Side-chain requirements of a minibinder against a PTS EIIA domain

A site that mixes nonpolar side chains with acids and histidines poses a double problem: a binder has to shield the nonpolar surface from water without stranding the polar groups beside it. The target here, a PTS EIIA type-1 domain-containing protein from the Terrabacteria group, presented such a site. All statements about binding below rest on computation, and neither the structures nor the outcomes were measured.

The target sequence was: MNFFERIRGTKKRKEAQESGIIYSPLKGTVIPLKEIPDPVFAEGILGFGCGIQPTSEMVYAPFDGAIVQVSDTKHAVGLRSADGTEVLIHVGMDTVEMNGNGFTTFVKTGDNVKKGEKLIEFSISEIEAAGYSSVTAVVVCSVSEAEKIKVLKADEIQTGEALLKVE

The starting minibinder, of 77 residues, was: MLSDEELKELAEKYGFELKIKERDGEPLYFLLAATSDPKIIDEKAEEIVKNAKNEKILYIYDLKLMGIVGEIEKKNN

Modelled complex:
């Protein structure tokens, strides 16, 4: 049972798919999963993917799909694509502790979104002034095997570039 | 004391998922909780640590808050 199935229940309808590309939701430097400064992400507990040290302050939808969940404290969002790929985007580490300060959301749970639609605006300076890392996790939650997820960039990434591939 | 598989079954009984990773030859336990009731989370996480065979760090992740809400380490004196 994947991450979002534990929240919602046990069954989800699967739809036919063509591609498993996750486009980068923000601009920055790609960080290997194991180097994310948070043990839950670094150990792949929630899924597989990478981190991004951000140089931009707007999270964009990485594909067409639906918003599965927006955290109450506005720091994280989960999405599901039409092909059944589920992605968690978690801005900063331990940023749940900011209680929404430094975050603005543009979507709510249940919304449909298009690739490139605004999801979360955040302040790198507010996150870092609060004492937290701004490294942002982008992980695929819908697979159980790390080898199914390929990180397509090793350094700088622009918003909208291909970031991860589900194989 | 319970095996790792018995600990996973115990966590499942309580509606949690227990994931176990190895770091430096020692297990790390991650408890994924779909409830945000802190009394239930604390009670059940403590029971899991009590039944673990080795000294452990247990990270408690609240799936609804999307964050770590607790950390328990079983220590010998």
């Amino acid at each position: 049972m994947n991450f979002f199935e534990r929240i919602r229940g046990t069954k989800k309808r699967k739809e036919a798919q063509e591609s498993g590309i996750i486009y980068s939701p923000l601009k920055g430097t790609v960080i290997p999963l194991k180097e994310i400064p948070d043990p839950v992400f670094a150990e792949g507990i929630l899924g597989f993917g990478c981190g991004i040290q951000p140089t931009s302050e707007m999270v964009y939808a990485p594909f067409d799909g639906a918003i599965v969940q927006v955290s109450d404290t506005k720091h994280a969002v989960g999405l599901r694509s039409a092909d059944g790929t589920e992605v968690l985007i978690h801005v900063g580490m331990d940023t749940v502790e900011m209680n929404g300060n430094g975050f603005t959301t543009f979507v709510k749970t249940g919304d449909n979104v298009k690739k490139g639609e605004k999801l979360i605006e955040f302040s790198i300076s507010e996150i870092e002034a609060a004492g937290y890392s701004s490294v942002t996790a982008v992980v695929v939650c819908s697979v159980s095997e790390a080898e199914k997820i390929k990180v397509l960039k090793a350094d700088e990434i622009q918003t909208g570039e291909a970031l991860l591939k589900v194989e | 004391m319970l095996s790792d598989e018995e600990l996973k079954e115990l966590a499942e009984k309580y509606g949690f998922e227990l994931k176990i990773k190895e770091r430096d030859g020692e297990p790390l336990y991650f408890l994924l909780a779909a409830t945000s009731d802190p009394k239930i989370i604390d009670e059940k996480a403590e029971e899991i640590v009590k039944n673990a065979k080795n000294e452990k760090i247990l990270y408690i992740y609240d799936l609804k808050l999307m964050g770590i809400v607790g950390e328990i380490e079983k220590k010998n004196n």

In the starting model, the binder's strands laid K19, K21, F30, L32, Y59, Y61 and I68 across a patch formed by target P39, V40, E43, I45 and L46, and binder R23 formed a salt bridge with target E43. A binder loop made backbone hydrogen bonds from K64 to target Q69 and from M66 to target H75 and H90. A script chose the edits, all in the binder, and built each mutant from the best design so far.

After E17M, R23K and F30W, the predicted affinity for the target was far lower. Among these strand residues, E17 had grazed target M1 and R6, R23 had paired with target E43, and F30 had rested against target P39, V40, E43 and I45. The mutant could not be placed reliably, so its contacts were unknown. The larger indole may have crowded the phenylalanine's site, although no edit was isolated.

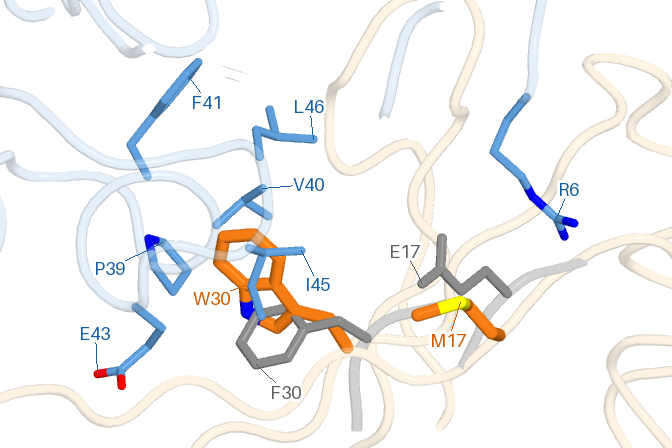
F30W and E17M laid onto the earlier design's pose near target R6, P39, V40, E43 and I45, with old side chains gray, new ones orange and target residues blue. The close-ups each come from a single predicted structure, whose polar contacts are dashed; only those that persist from model to model count as bonds in the text.

When F16Q and F30D were introduced, the modelled complex was far weaker, with no dependable binding geometry. Loop residue F16 had only brushed target R6, whereas F30 had covered much of the nonpolar patch. Aspartate would remove that cover and bring a negative charge near target E43, making it the likelier cause.

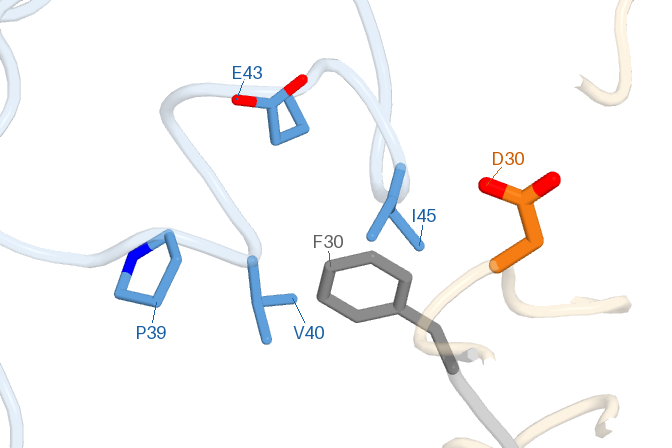
F30D with target P39, V40, E43 and I45.

The prediction for E12D with E17W was that binding weakened greatly. E12, in the first helix, had made no lasting target contact, and E17 had scarcely reached target M1 and R6. No reliable complex emerged, and these marginal contacts did not explain so large a loss.

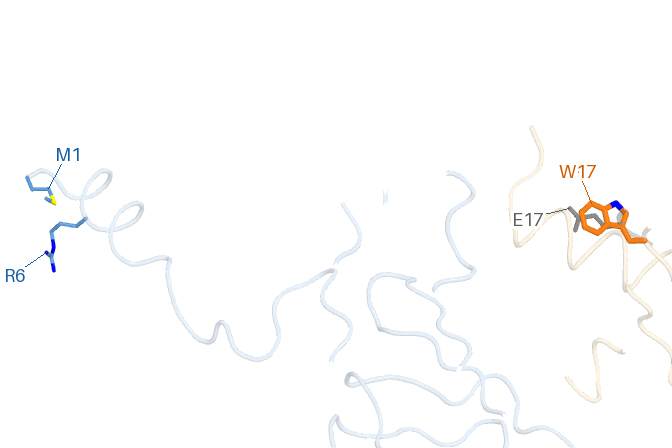
E17W with target M1 and R6.

After R23K and K53E, the computed affinity was about the same, and the edits were not kept. The salt bridge from the first strand to target E43 dwindled to a glancing contact, while loop position 53 stayed out of the interface. The bridge therefore seemed dispensable, and R23K alone was unlikely to account for the first mutant's loss.

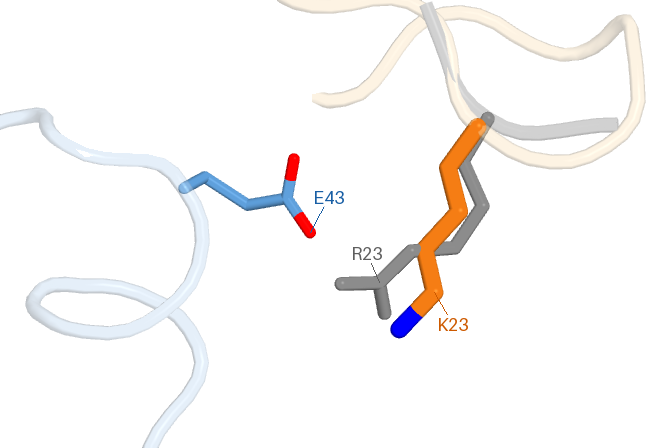
R23K with target E43.

When K21S was introduced, the predicted complex was little different. Lysine on the first strand had lain against target E43 and I45. Serine gave up I45 but hydrogen-bonded to E43, which binder L28 now also touched. Polar contact apparently offset the lost nonpolar contact, and the starting design was retained.

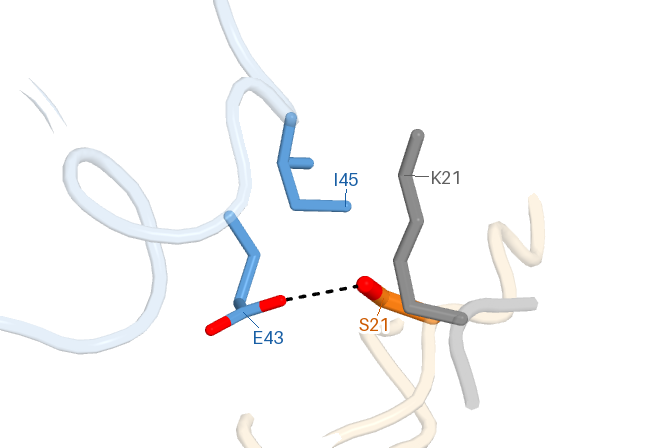
K21S with target E43 and I45.

F16N together with G67M was expected to weaken binding severely. F16 had lain at the fringe near target R6, and G67, on the fourth strand, just within reach of target V96. The mutant had no trustworthy placement. Methionine may not have fitted where glycine had carried no side chain, but loss of the ring at position 16 could also have contributed.

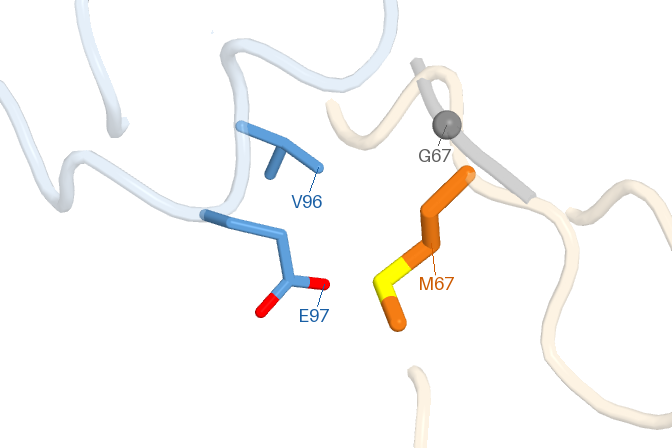
G67M with target V96 and E97.

After E12K and L65N, the modelled affinity was essentially unchanged, and neither edit was carried forward. Helix position 12 still had no steady partner. In the loop, leucine had skimmed target S71, H75 and V96, and asparagine added only faint contacts with target D72 and T73. This largely polar edge seemed to accept either side chain.

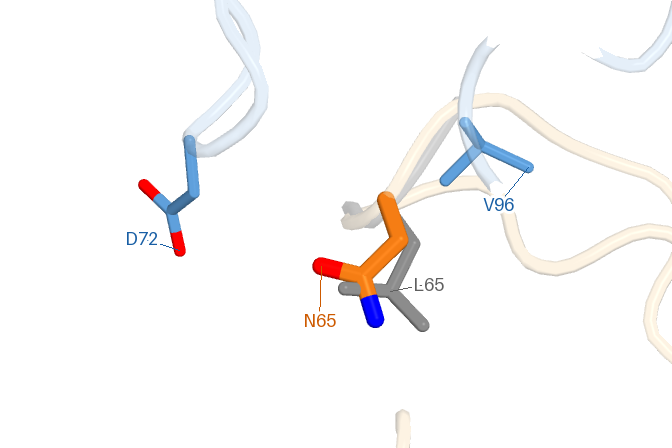
L65N with target D72 and V96.

When N54E was introduced, the computed complex was tighter, and this mutant became the best design so far. Neither residue at this loop position held a target contact, although binder R23 and L28 gained packing against target E43. The gain belonged to this single edit, but its mechanism was presumably indirect.

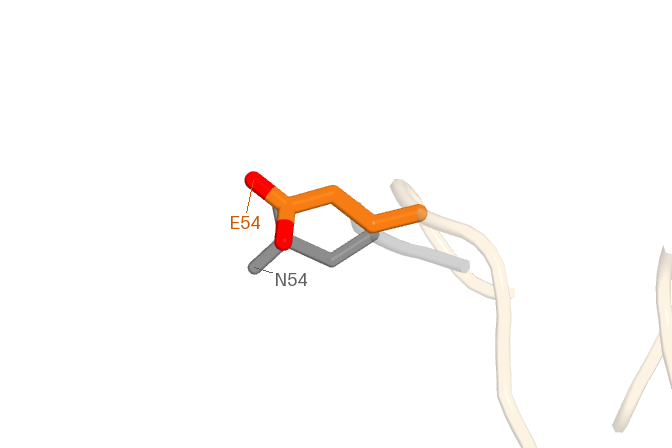
N54E, with no target residue close enough to be drawn.

The prediction for E54K, L65N and M66P was that binding strengthened, and all three loop edits were carried forward. Position 54 remained outside the interface. Where leucine had made only light contacts, N65 lay against target D72 and hydrogen-bonded to its backbone. Methionine had touched target Q69, S71, A76 and L88, and proline kept only A76, yet preserved the backbone hydrogen bonds to target H75 and H90. Proline restricts the backbone and may have held the loop in a shape that let asparagine engage, although the edits' shares could not be separated.

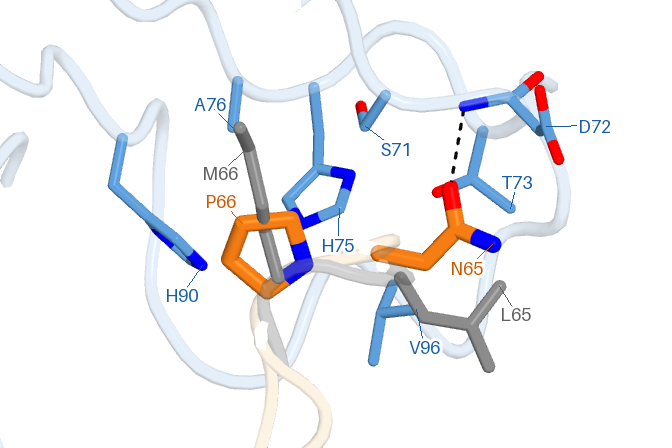
M66P and L65N with target S71, D72, H75, A76 and H90.

After the binder edits E43D and K56H, the predicted affinity was higher, and both were kept. Binder position 43 lay in the second helix and position 56 in the third strand, and neither engaged the target steadily before or after. The contacts offered no explanation.

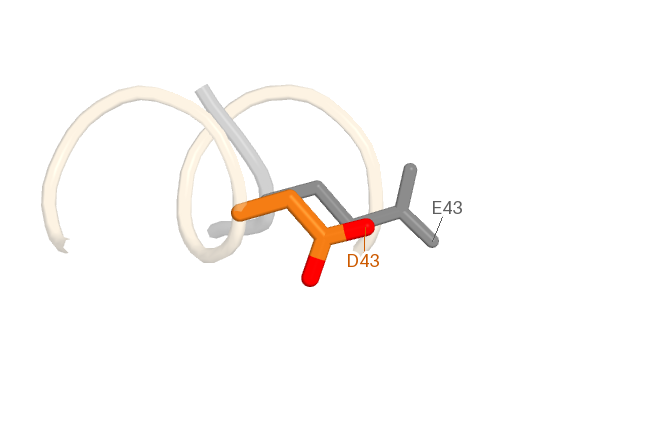
Binder edit E43D, with no target residue near enough to be shown.

When Y61V and I68V were introduced, the modelled complex was far weaker. Y61, on the third strand, had covered target V40 and L46, and valine still reached both, along with I45. On the fourth strand, position 68 left target P39 and V40 for V96. Among other shifts, binder K19 lost its hydrogen bond to the target I45 backbone, and binder P66 exchanged target A76 for L88. The smaller side chains probably filled the nonpolar patch less well and let the binder settle differently.

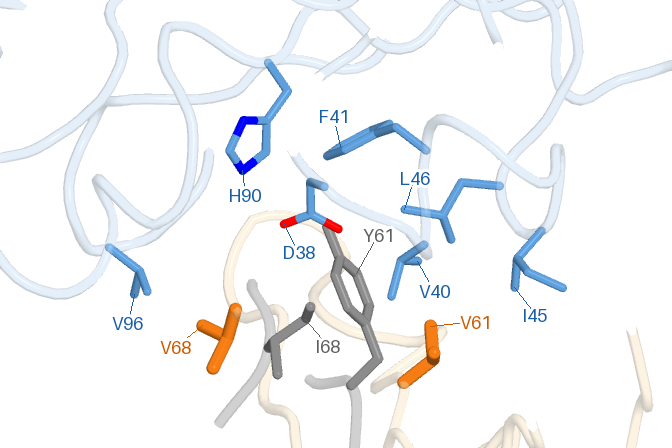
Y61V and I68V with target V40, F41, I45, L46 and V96.

H56D with P66F was expected to weaken binding greatly. Position 56 still lacked a steady contact. Phenylalanine kept the backbone bonds to the target histidines and reached beyond target A76 to Q69 and L88, while binder N65 gained a backbone bond to target H75 but ceased to rest on D72. The added contacts may have come at the expense of the loop's shape.

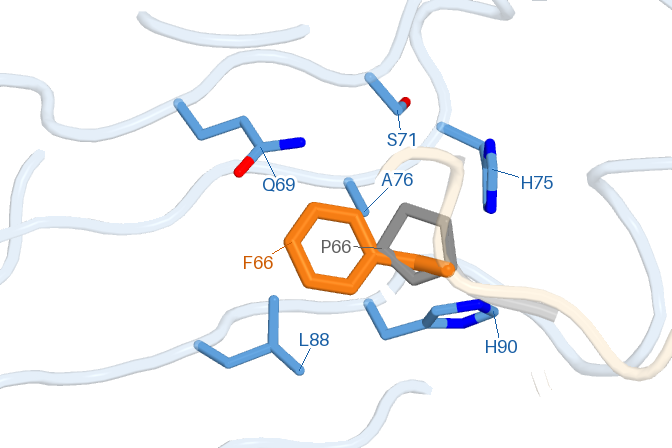
P66F with target Q69, S71, H75, A76, L88 and H90.

After E55L and P66F, the computed affinity was lower. Loop position 55 had no stable target partner in either form. Phenylalanine spread over target Q69, S71, A76 and L88, but binder N65 lost both its packing and its hydrogen bond at target D72. The recurring disturbance of N65 pointed to the aromatic ring, though P66F was never tested alone.

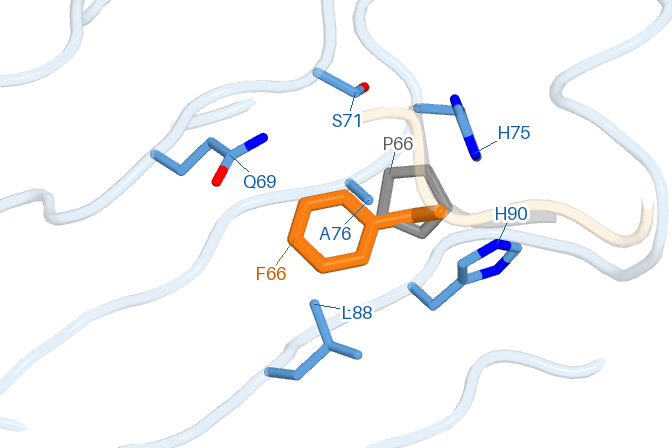
P66F among target Q69, S71, H75, A76, L88 and H90.

When K64E was introduced, the predicted complex was weaker. The backbone bond from this loop position to target Q69 survived, and binder N65 gained a hydrogen bond to target T73. However, N65 no longer lay against target D72, and binder P66 lost both target A76 and its bond to H90. Reversing the charge near an acid-bearing surface may have displaced the loop.

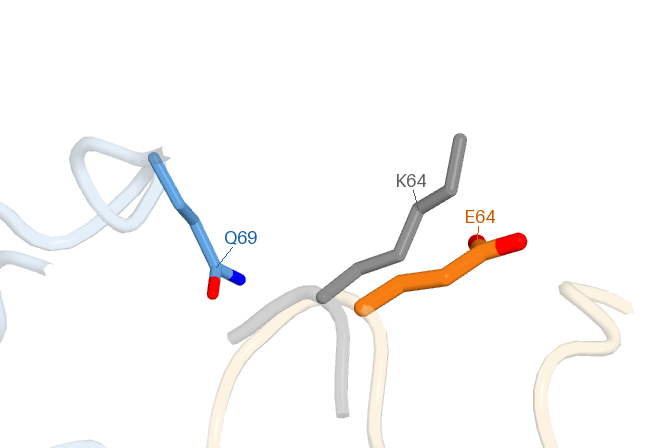
K64E with target Q69.

The prediction for L28N with F30W was that binding weakened sharply, and no credible arrangement of the complex was found. On the second strand, L28 had leaned on target E43, and F30 on target P39, V40, E43 and I45. A second large loss involving tryptophan suggested that this site was sensitive to ring size, although the loss of leucine might also have mattered.

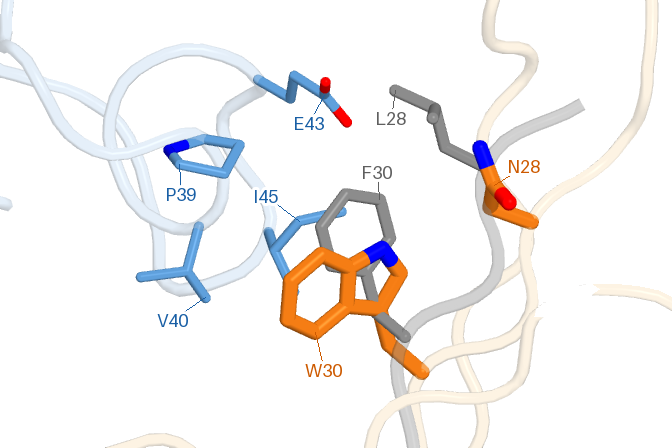
F30W and L28N with target P39, V40, E43 and I45.

After K13S and G70K, the modelled affinity was higher, and this mutant became the best design so far. Neither position 13 in the first helix nor position 70 in the fourth strand made a persistent target contact, before or after. Binder L28 lost its packing against target E43, which did not account for the gain.

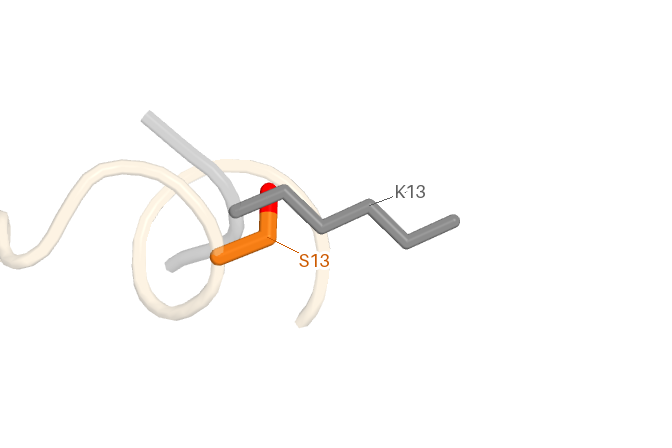
K13S, with no target residue close enough to be drawn.

When K19F, K64Y and P66Y were introduced, the computed complex was weaker. On the first strand, F19 still touched target I45 but lacked lysine's hydrogen bond to its backbone. Y64 lost the backbone bond to target Q69 and merely grazed it. Y66 hydrogen-bonded to Q69, extended to target S71 and L88, and kept the histidine bonds, yet binder N65 lost its bond to target D72. The added aromatic surface apparently did not repay the lost polar contacts, though no single edit could be blamed.

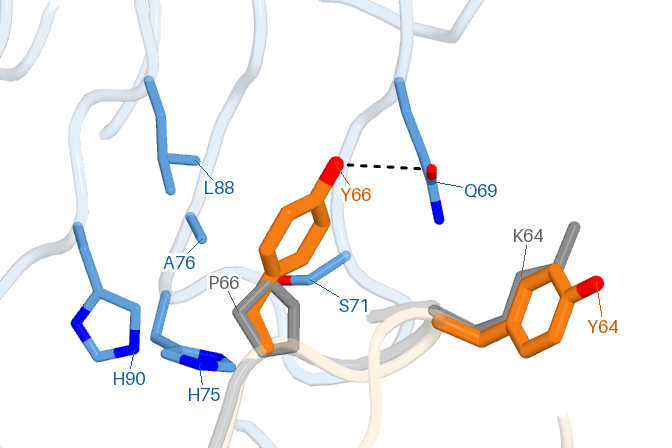
P66Y and K64Y with target Q69, S71, H75, A76, L88 and H90.

The best design overall carried K13S, E43D, N54K, K56H, L65N, M66P and G70K. It was predicted to bind far better than the starting design, and its interface was modelled with confidence.

Its sequence was: MLSDEELKELAESYGFELKIKERDGEPLYFLLAATSDPKIIDDKAEEIVKNAKKEHILYIYDLKNPGIVKEIEKKNN

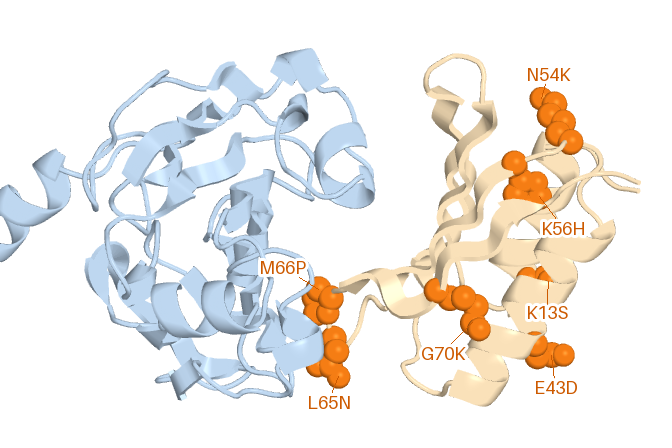
The whole final complex, with the target pale blue, the binder pale orange and the side chains that differ from the start as orange spheres.

The predictions favored a binder that covered target P39, V40, I45 and L46 with substantial nonpolar and aromatic side chains, supplied by F30, L32, Y59, Y61 and I68. Binder K19 and K21 bordered target I45, with K19 bonding to its backbone, although position 21 tolerated serine and the salt bridge to target E43 appeared optional. At the polar part of the site, they favored a binder loop of K64, N65 and P66, hydrogen-bonded to target Q69, D72, H75 and H90 largely through backbone atoms. There a basic residue, a small amide and a compact, rigid ring seemed to serve better than broader packing.

The predictions disfavored glutamate at binder position 64 and, on the evidence of combined edits, aromatic rings at 66, tryptophan or aspartate at 30, methionine at 67, and paired valines at 61 and 68. Several predicted gains came from positions without steady target contacts, so the models also favored varying the surrounding scaffold while preserving the nonpolar face and the loop's hydrogen bonds.